# A nanobody on the helices of a bacterial DUF2383 protein

The starting design was a 113-residue nanobody (VHH), modelled against a largely helical surface of a bacterial DUF2383 domain-containing protein.

Target sequence: MRGDDAAIYREIQKNAEMGIKAIETLTPKLSDDAFALQLSRQELKYSELRDKARQEMLEGRGETYQANGVSDLMLKGSIQANTLLNTSTSHIAEIMIKEENRGLTSMWKALNHFGNAGNASTELARELMDFEEESIEKLKKYL

Starting nanobody: DVQLVESGGGLVQPGGSLRLSCAASESDHNPNMKAWYRQGPGEQRELVAVIPIRGAMAYADSVKGRFTISRDNAKNMVYLLMSNLRPEDTAVYYCNRKMNFPWGQGTQVTVSS

This is the structural model for those sequences.
């Protein structure tokens, strides 16, 4: 597997795992049933994208993304701080939209930096980005 | 960490009913939110129902009105009551709380004439 392909798959895995962590940190705070269904579907999709990227890395003998404990704590801590006094559906949707926009930005930066990546890795990256864009559109109705 | 164990599947005729059960492993003290998923033959896993700690239960459109998710806190159990079953409900059913945990074996539901 090319080095650029491995880097793209690692970024996909990282992006998806941060999405999962954000949703799991927000889950105990949810009070709207349609919103809970929406976020649960997003979490399932993130897990599928993570698993596809992991499988490609393992088959290509590349190093998988290892969760950074400091990054995970910072994400969880930021969400906990932002929801300390406000757990409204609108506010939680805003937090999730911001997280997904961060994921889009991070994925674009990786695609620009690793320009020699092949079609398989870049197509999976595009699938993740399309999912995040679609999710943001669905989340807007809860603002 | 924590595993959830599915049971209650079986073979049933169309229009029939089944109740699936989701039991926590002996170490699950955190009943935040449970969900049921299913995976049909050759299909990807899909969300069926969620029961949050707060708020109402929510269902996928394909099962709304036919399936009921419920919780028994005294027994640390989550259930999925399936009524008016159809052949397209044939799948392995899973419950899960966190996507970082491995999926269990699931419980097979087969709806066959």

All structures here were computed, and each effect reflects a prediction about the interface, not a measurement. Residues are numbered sequentially along each chain, not by an antibody scheme.

The nanobody used its framework as well as its three variable loops, the CDRs. Framework residues Tyr37 and Trp103 rested on target Leu44, and Leu47 lay across target Leu37, Ser40 and Arg41. In CDR1, Met33 touched target Thr27. In CDR2, Arg54 leaned on target Lys29 and hydrogen-bonded to its backbone, while Ala56 and Ala58 met target Asp33. In CDR3, Lys98 lay against target Glu24. Its neighbor Met99 sat among target Ile20, Glu43, Leu44 and Ser47, with its backbone hydrogen-bonded to target Glu24 and Arg50.

## 1. Position 56

Mutating alanine 56 to serine raised the predicted affinity. Alanine had simply rested against target Asp33, whereas serine hydrogen-bonded to it. The bond came from the binder's backbone, so the benefit may lie in how CDR2 settled beside the acidic residue. The mutation was carried forward.

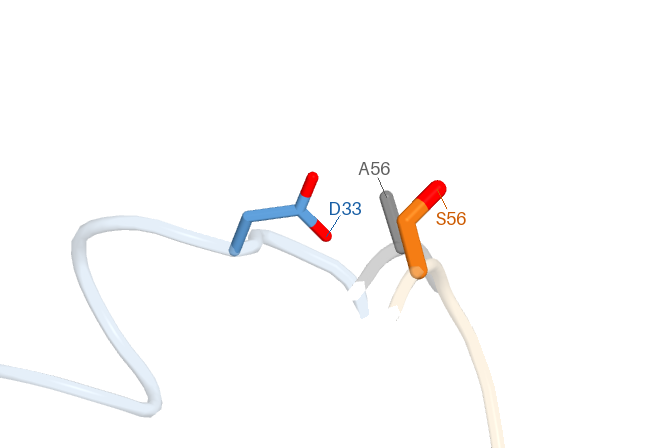
Alanine 56 to serine beside target Asp33, with the old side chain in gray, the new one in orange and the target in blue. Each close-up shows one of several predicted models, with close polar atoms joined by dashes; the text follows the consensus of the predictions, so the two can differ.

## 2. Positions 56 and 97

With serine 56 to glycine and arginine 97 to histidine, the modelled interaction got stronger than in the best design so far. Gly56 kept the backbone bond to target Asp33, which therefore needed no hydroxyl, and binder Pro52 gained contact with target Ala36. Neither residue at position 97 touched the target consistently. Glycine may have let the loop fit more closely, but the contributions could not be separated. Both mutations were kept.

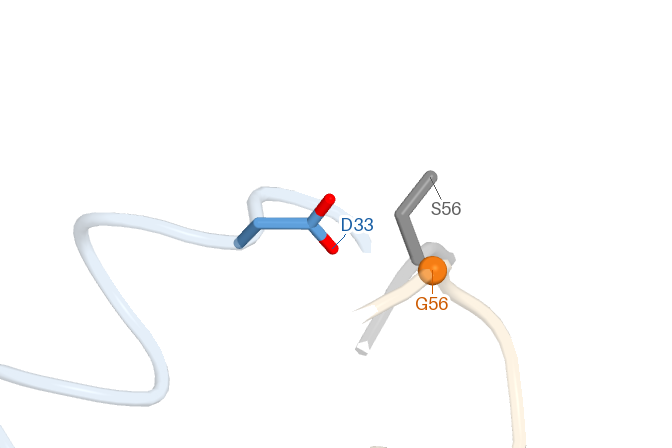
Serine 56 to glycine beside target Asp33.

## 3. Positions 52 and 56

Proline 52 to phenylalanine, together with glycine 56 to tryptophan, made the predicted affinity fall sharply. Both rings found partners: Phe52 met target Thr27 and Ala36, and Trp56 met target Asp33 and Ala36. However, the backbone bond at position 56 disappeared, binder Arg54 let go of target Lys29, and binder Val50 left target Leu37. The added bulk probably disturbed the close fit of CDR2. Design 2 remained the best design so far.

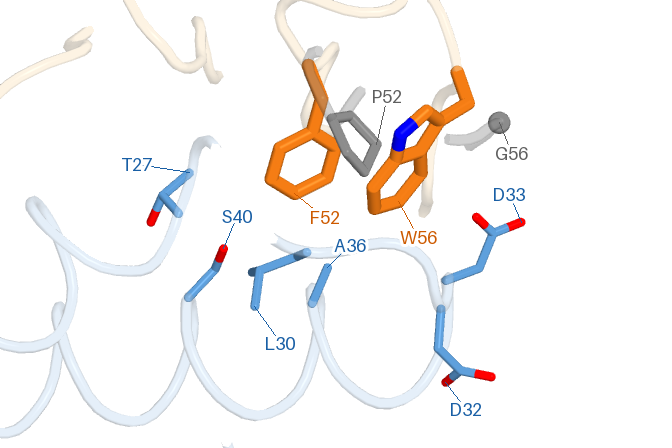
Proline 52 to phenylalanine and glycine 56 to tryptophan, with target Thr27, Asp33 and Ala36.

## 4. Positions 56, 99 and 100

A design combining glycine 56 to tryptophan, methionine 99 to arginine and asparagine 100 to glycine was strongly disfavored by the calculation. The nanobody adopted a different pose. Arg99 left the methionine's site for a salt bridge with target Asp33, and the backbone of Trp56 bonded to target Arg41. Asn100 had hydrogen-bonded to target Arg50, but Gly100 only grazed target Pro28. The new polar contacts apparently could not replace the original arrangement.

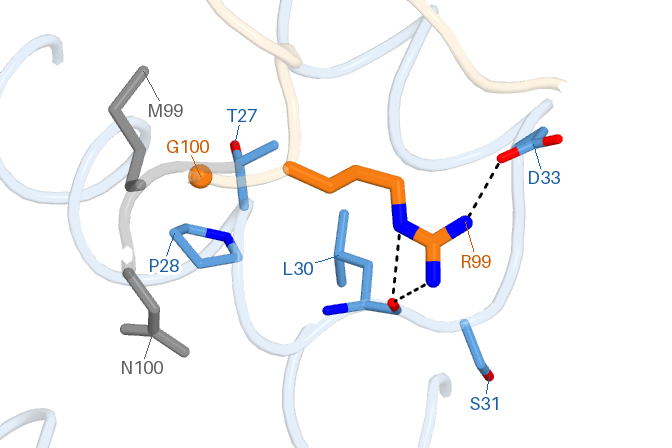
Methionine 99 to arginine and asparagine 100 to glycine near target Pro28, Ser31 and Asp33, with the earlier binder laid onto the new pose.

## 5. Position 99

Methionine 99 to arginine alone was expected to give a much weaker binder. The pose changed again, with Arg99 pairing with target Asp33 and bonding to the backbone of target Leu30 and Ser31. Methionine had occupied a partly nonpolar site bordered by target Ile20 and Leu44. A long, charged side chain is costly to strip of water and probably fitted poorly there, despite the nearby target Glu43.

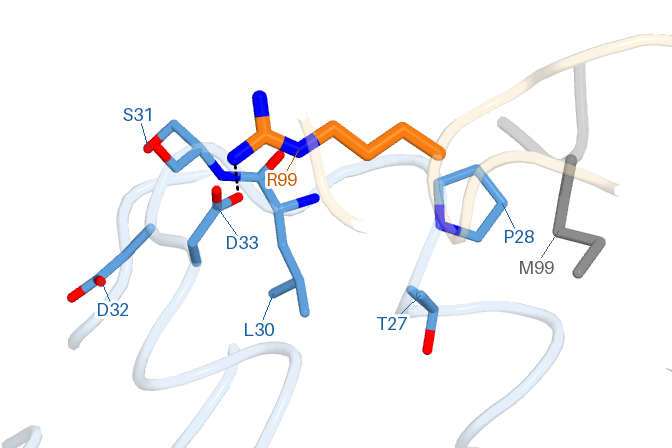
Methionine 99 to arginine near target Leu30, Ser31 and Asp33, with the earlier binder laid onto the new pose.

## 6. Positions 33 and 99

When methionine 33 to asparagine accompanied methionine 99 to arginine, the modelled interaction got far weaker. The mutations put polar groups in place of nonpolar ones that had touched target Thr27 and the site around target Ile20. The nanobody could not be placed reliably, so its new contacts were unknown. Because Arg99 was damaging by itself, the effect of Asn33 remained unclear.

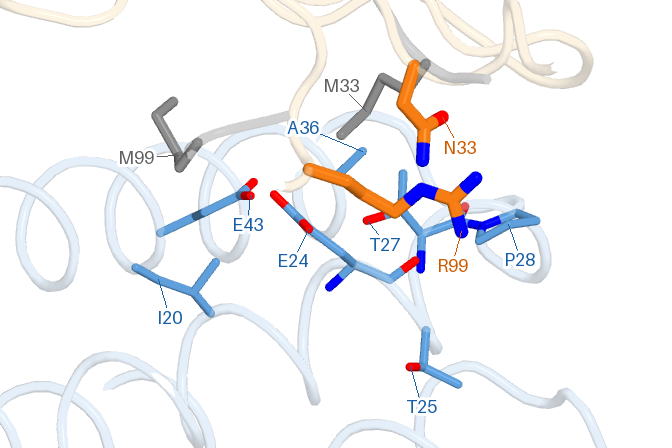
Methionine 33 to asparagine and methionine 99 to arginine, laid onto the earlier pose near target Ile20, Thr27 and Glu43.

## 7. Position 98

Predicted affinity fell steeply on mutating lysine 98 to leucine. Lysine had lain against target Glu24, and no dependable pose emerged for the variant. Leucine removed a positive charge beside an acidic residue, which suggests a lost electrostatic attraction, although the lysine had shown no salt bridge.

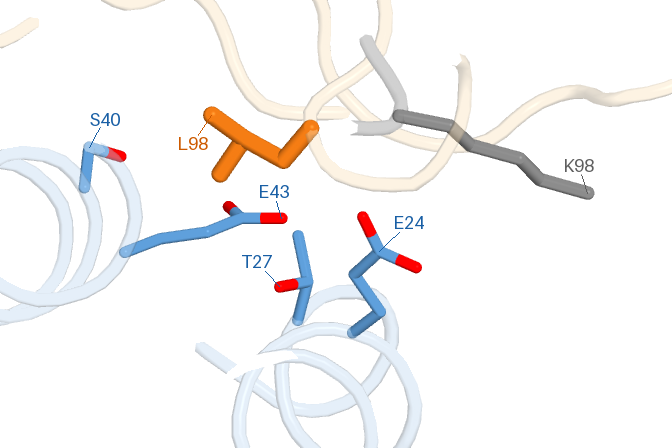
Lysine 98 to leucine, laid onto the earlier pose near target Glu24, Thr27 and Glu43.

## 8. Positions 54 and 100

The calculation heavily disfavored the pairing of arginine 54 to glycine with asparagine 100 to glycine. Gly54 lost the arginine's hold on target Lys29, and Gly100 merely brushed target Glu24 and Arg50, without the asparagine's hydrogen bond. The bond from binder Gly56 to target Asp33 also vanished. Removing these side chains may have loosened both loops, though neither mutation was tested alone.

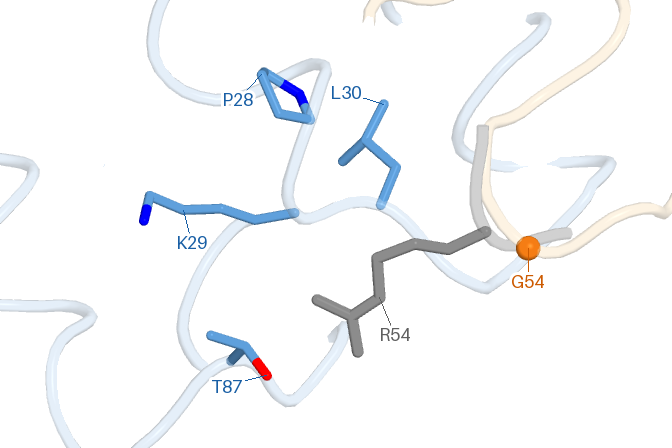
Arginine 54 to glycine near target Pro28, Lys29 and Leu30.

## 9. Position 33

Changing methionine 33 to glutamate made the modelled interaction much weaker. Methionine had rested on target Thr27, while the variant's placement was too uncertain to interpret. A plausible cause is that a carboxylate was poorly accommodated where an uncharged side chain had lain against the helix.

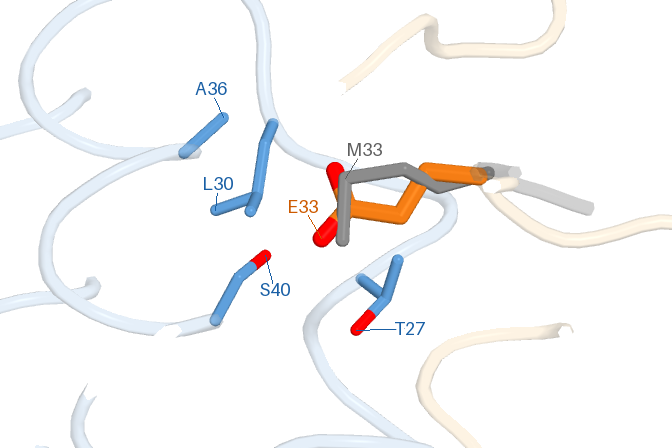
Methionine 33 to glutamate, laid onto the earlier pose near target Thr27, Leu30 and Ala36.

## 10. Positions 56, 98 and 99

Glycine 56 to tryptophan, lysine 98 to leucine and methionine 99 to arginine together brought a large fall in predicted affinity. In an altered pose, Leu98 moved from target Glu24 to Ala36, the Trp56 backbone bonded to target Arg41, and Arg99 formed a salt bridge with target Asp33. That bridge had also appeared with Arg99 alone, so the arginine may have driven the rearrangement.

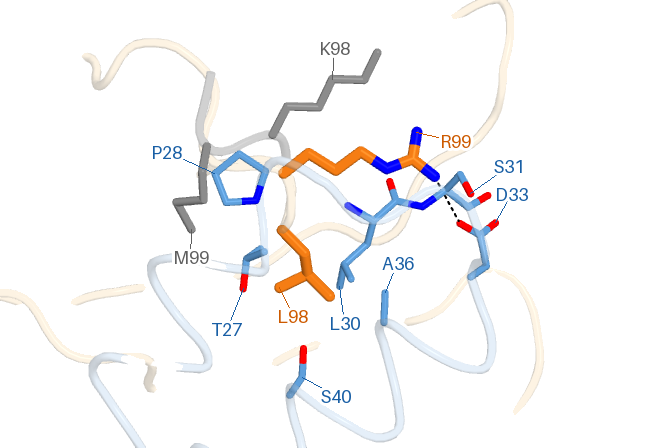
Lysine 98 to leucine and methionine 99 to arginine near target Ser31, Asp33 and Ala36, with the earlier binder laid onto the new pose.

## 11. Position 54

The design carrying arginine 54 to phenylalanine was expected to be a far weaker binder. The ring settled on target Pro28, giving up both the contact with target Lys29 and the bond to its backbone. A phenylalanine side chain cannot donate such a bond, and it also lacks arginine's charge. Either difference could have mattered.

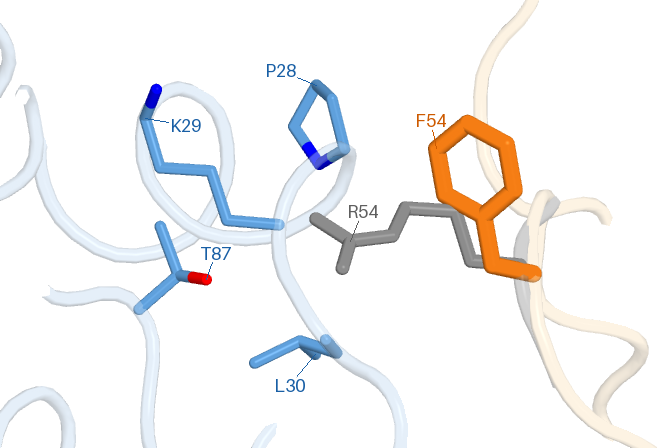
Arginine 54 to phenylalanine near target Pro28, Lys29 and Leu30.

## 12. Positions 32, 59 and 99

With asparagine 32 to serine, tyrosine 59 to histidine and methionine 99 to valine, predicted affinity rose above that of design 2. Val99 kept the methionine's contacts with target Ile20, Glu43, Leu44 and Ser47, but its backbone now bonded to target Glu43 instead of Glu24 and Arg50. Binder Asn100 gained a hydrogen bond to target Glu17 and a backbone bond to target Glu24, and framework Gln44 reached target Glu48. Binder Pro52, Arg54 and Trp103 lost their packing contacts.

Positions 32 and 59 had little contact before or after. The compact valine may have reseated CDR3 in a better position for hydrogen bonding, but no design isolated it. All three mutations passed into the new best design so far.

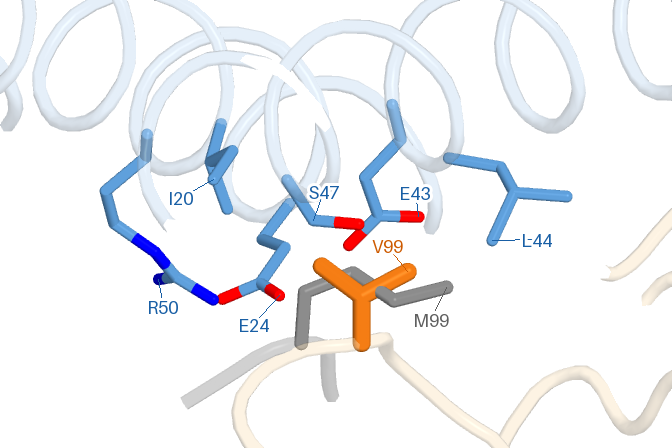
Methionine 99 to valine among target Ile20, Glu24, Glu43, Leu44, Ser47 and Arg50.

## 13. Positions 56 and 98

Adding glycine 56 to tryptophan and lysine 98 to leucine to design 12 greatly weakened the modelled interaction. Gly56 had bonded to target Asp33 and Lys98 had touched target Glu24, but the variant had no trustworthy placement. Crowding in CDR2 and lost charge in CDR3 were both possible causes.

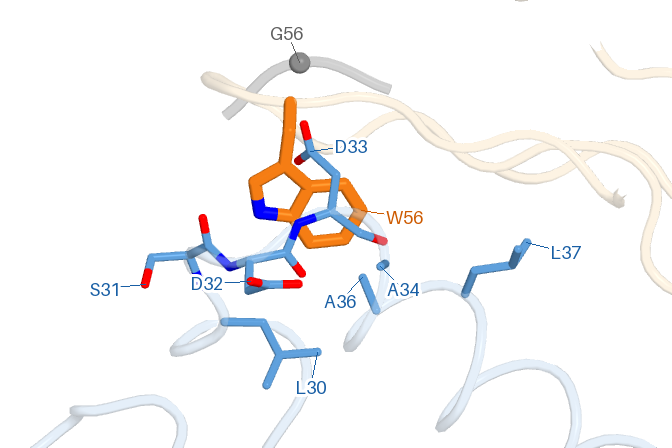
Glycine 56 to tryptophan, laid onto the earlier pose near target Asp33, Ala36 and Leu37.

## 14. Positions 52, 58 and 99

The combination of proline 52 to phenylalanine, alanine 58 to valine and valine 99 to arginine was strongly disfavored by the calculation. Each mutation added bulk: Pro52 had skimmed target Asp33 and Ala36, Ala58 had fitted against target Asp33 and Leu37, and Val99 had sat by target Ile20 and Leu44. The new contacts could not be established. Given its earlier behavior, Arg99 may have been enough to cause the loss.

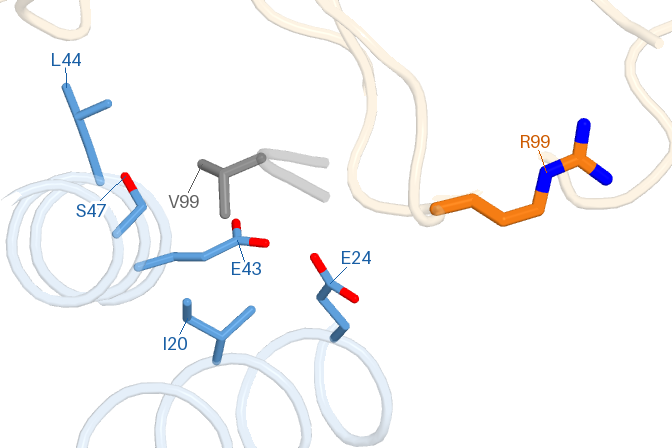
Valine 99 to arginine, laid onto the earlier pose near target Ile20, Glu43, Leu44 and Ser47.

## 15. Position 98

Lysine 98 to leucine, now made alone in design 12, lowered the predicted affinity greatly. Leucine still touched target Glu24, so the contacts did not explain the result. As in design 7, the missing positive charge is a reasonable suspect, since a hydrocarbon can lie against glutamate without complementing its charge.

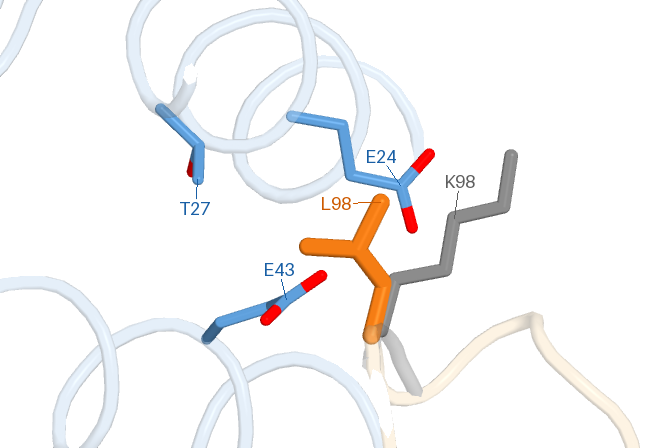
Lysine 98 to leucine beside target Glu24, Thr27 and Glu43.

## 16. Positions 56, 98 and 100

Glycine 56 to tryptophan, lysine 98 to leucine and asparagine 100 to glycine gave a design expected to be a much weaker binder. Its position on the target was unresolved. Besides changing the residues facing target Asp33 and Glu24, it removed the amide that had bonded to target Glu17 and Arg50. Leu98 was already costly alone, so the share of the other mutations was unknown.

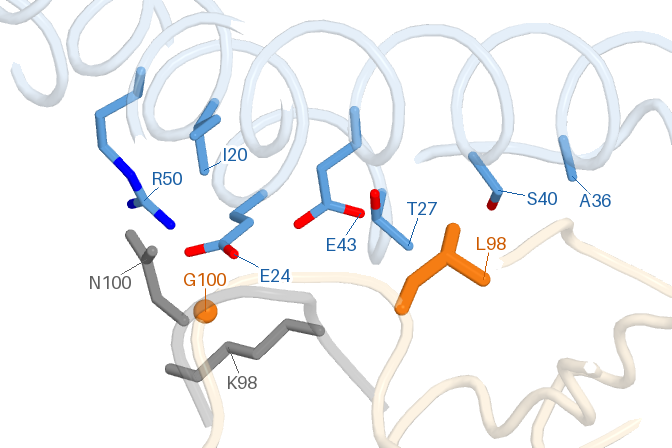
Lysine 98 to leucine and asparagine 100 to glycine, laid onto the earlier pose near target Glu24, Glu43 and Arg50.

## The resulting design

Design 12 was the best overall. Its interface was predicted with confidence, and it was expected to be a far stronger binder than the start. It differed from the starting nanobody in carrying Ser32, Gly56, His59, His97 and Val99.

Final nanobody: DVQLVESGGGLVQPGGSLRLSCAASESDHNPSMKAWYRQGPGEQRELVAVIPIRGGMAHADSVKGRFTISRDNAKNMVYLLMSNLRPEDTAVYYCNHKVNFPWGQGTQVTVSS

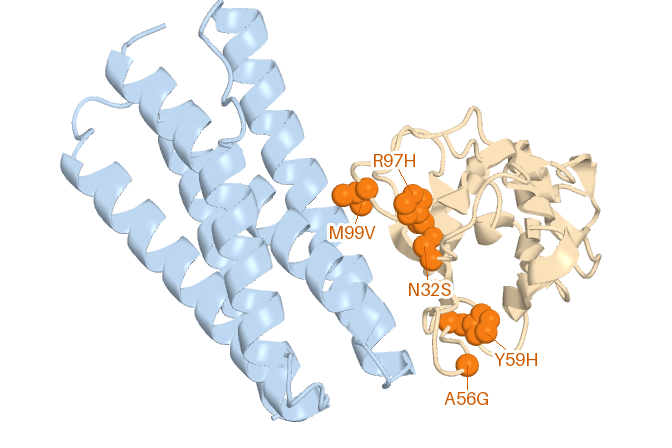
The whole final complex, with the target in pale blue, the binder in pale orange and the side chains that differ from the start as orange spheres.

## What this target wants from a binder

In CDR3, the predictions favored a nonpolar residue between two polar neighbors. Position 99 suited valine or methionine, seated among target Ile20, Glu43, Leu44 and Ser47. Lysine was preferred to leucine at position 98, beside target Glu24, and Asn100 supplied hydrogen bonds to target Glu17, Glu24 and Arg50.

In CDR2, they favored a close backbone approach. Gly56 and Met57 bonded through their main chain to target Asp33, with the small Ala58 alongside. Arginine was preferred to phenylalanine at position 54, although it was not among the final design's steady contacts. Nonpolar packing supported both loops: binder Met33 on target Thr27, binder Ile53 on target Pro28, binder Tyr37 on target Leu44, and binder Leu47 and Val50 on target Leu37.

The clearest residues to avoid in the binder were Arg99, Leu98, Glu33 and Phe54, each strongly disfavored alone. Aromatic bulk at positions 52 and 56 and glycine at positions 54 and 100 appeared only in disfavored combinations, so the case against them is less direct. Overall, the predictions favored keeping the nonpolar contacts uncharged, the polar partners intact and the side chains near target Asp33 small.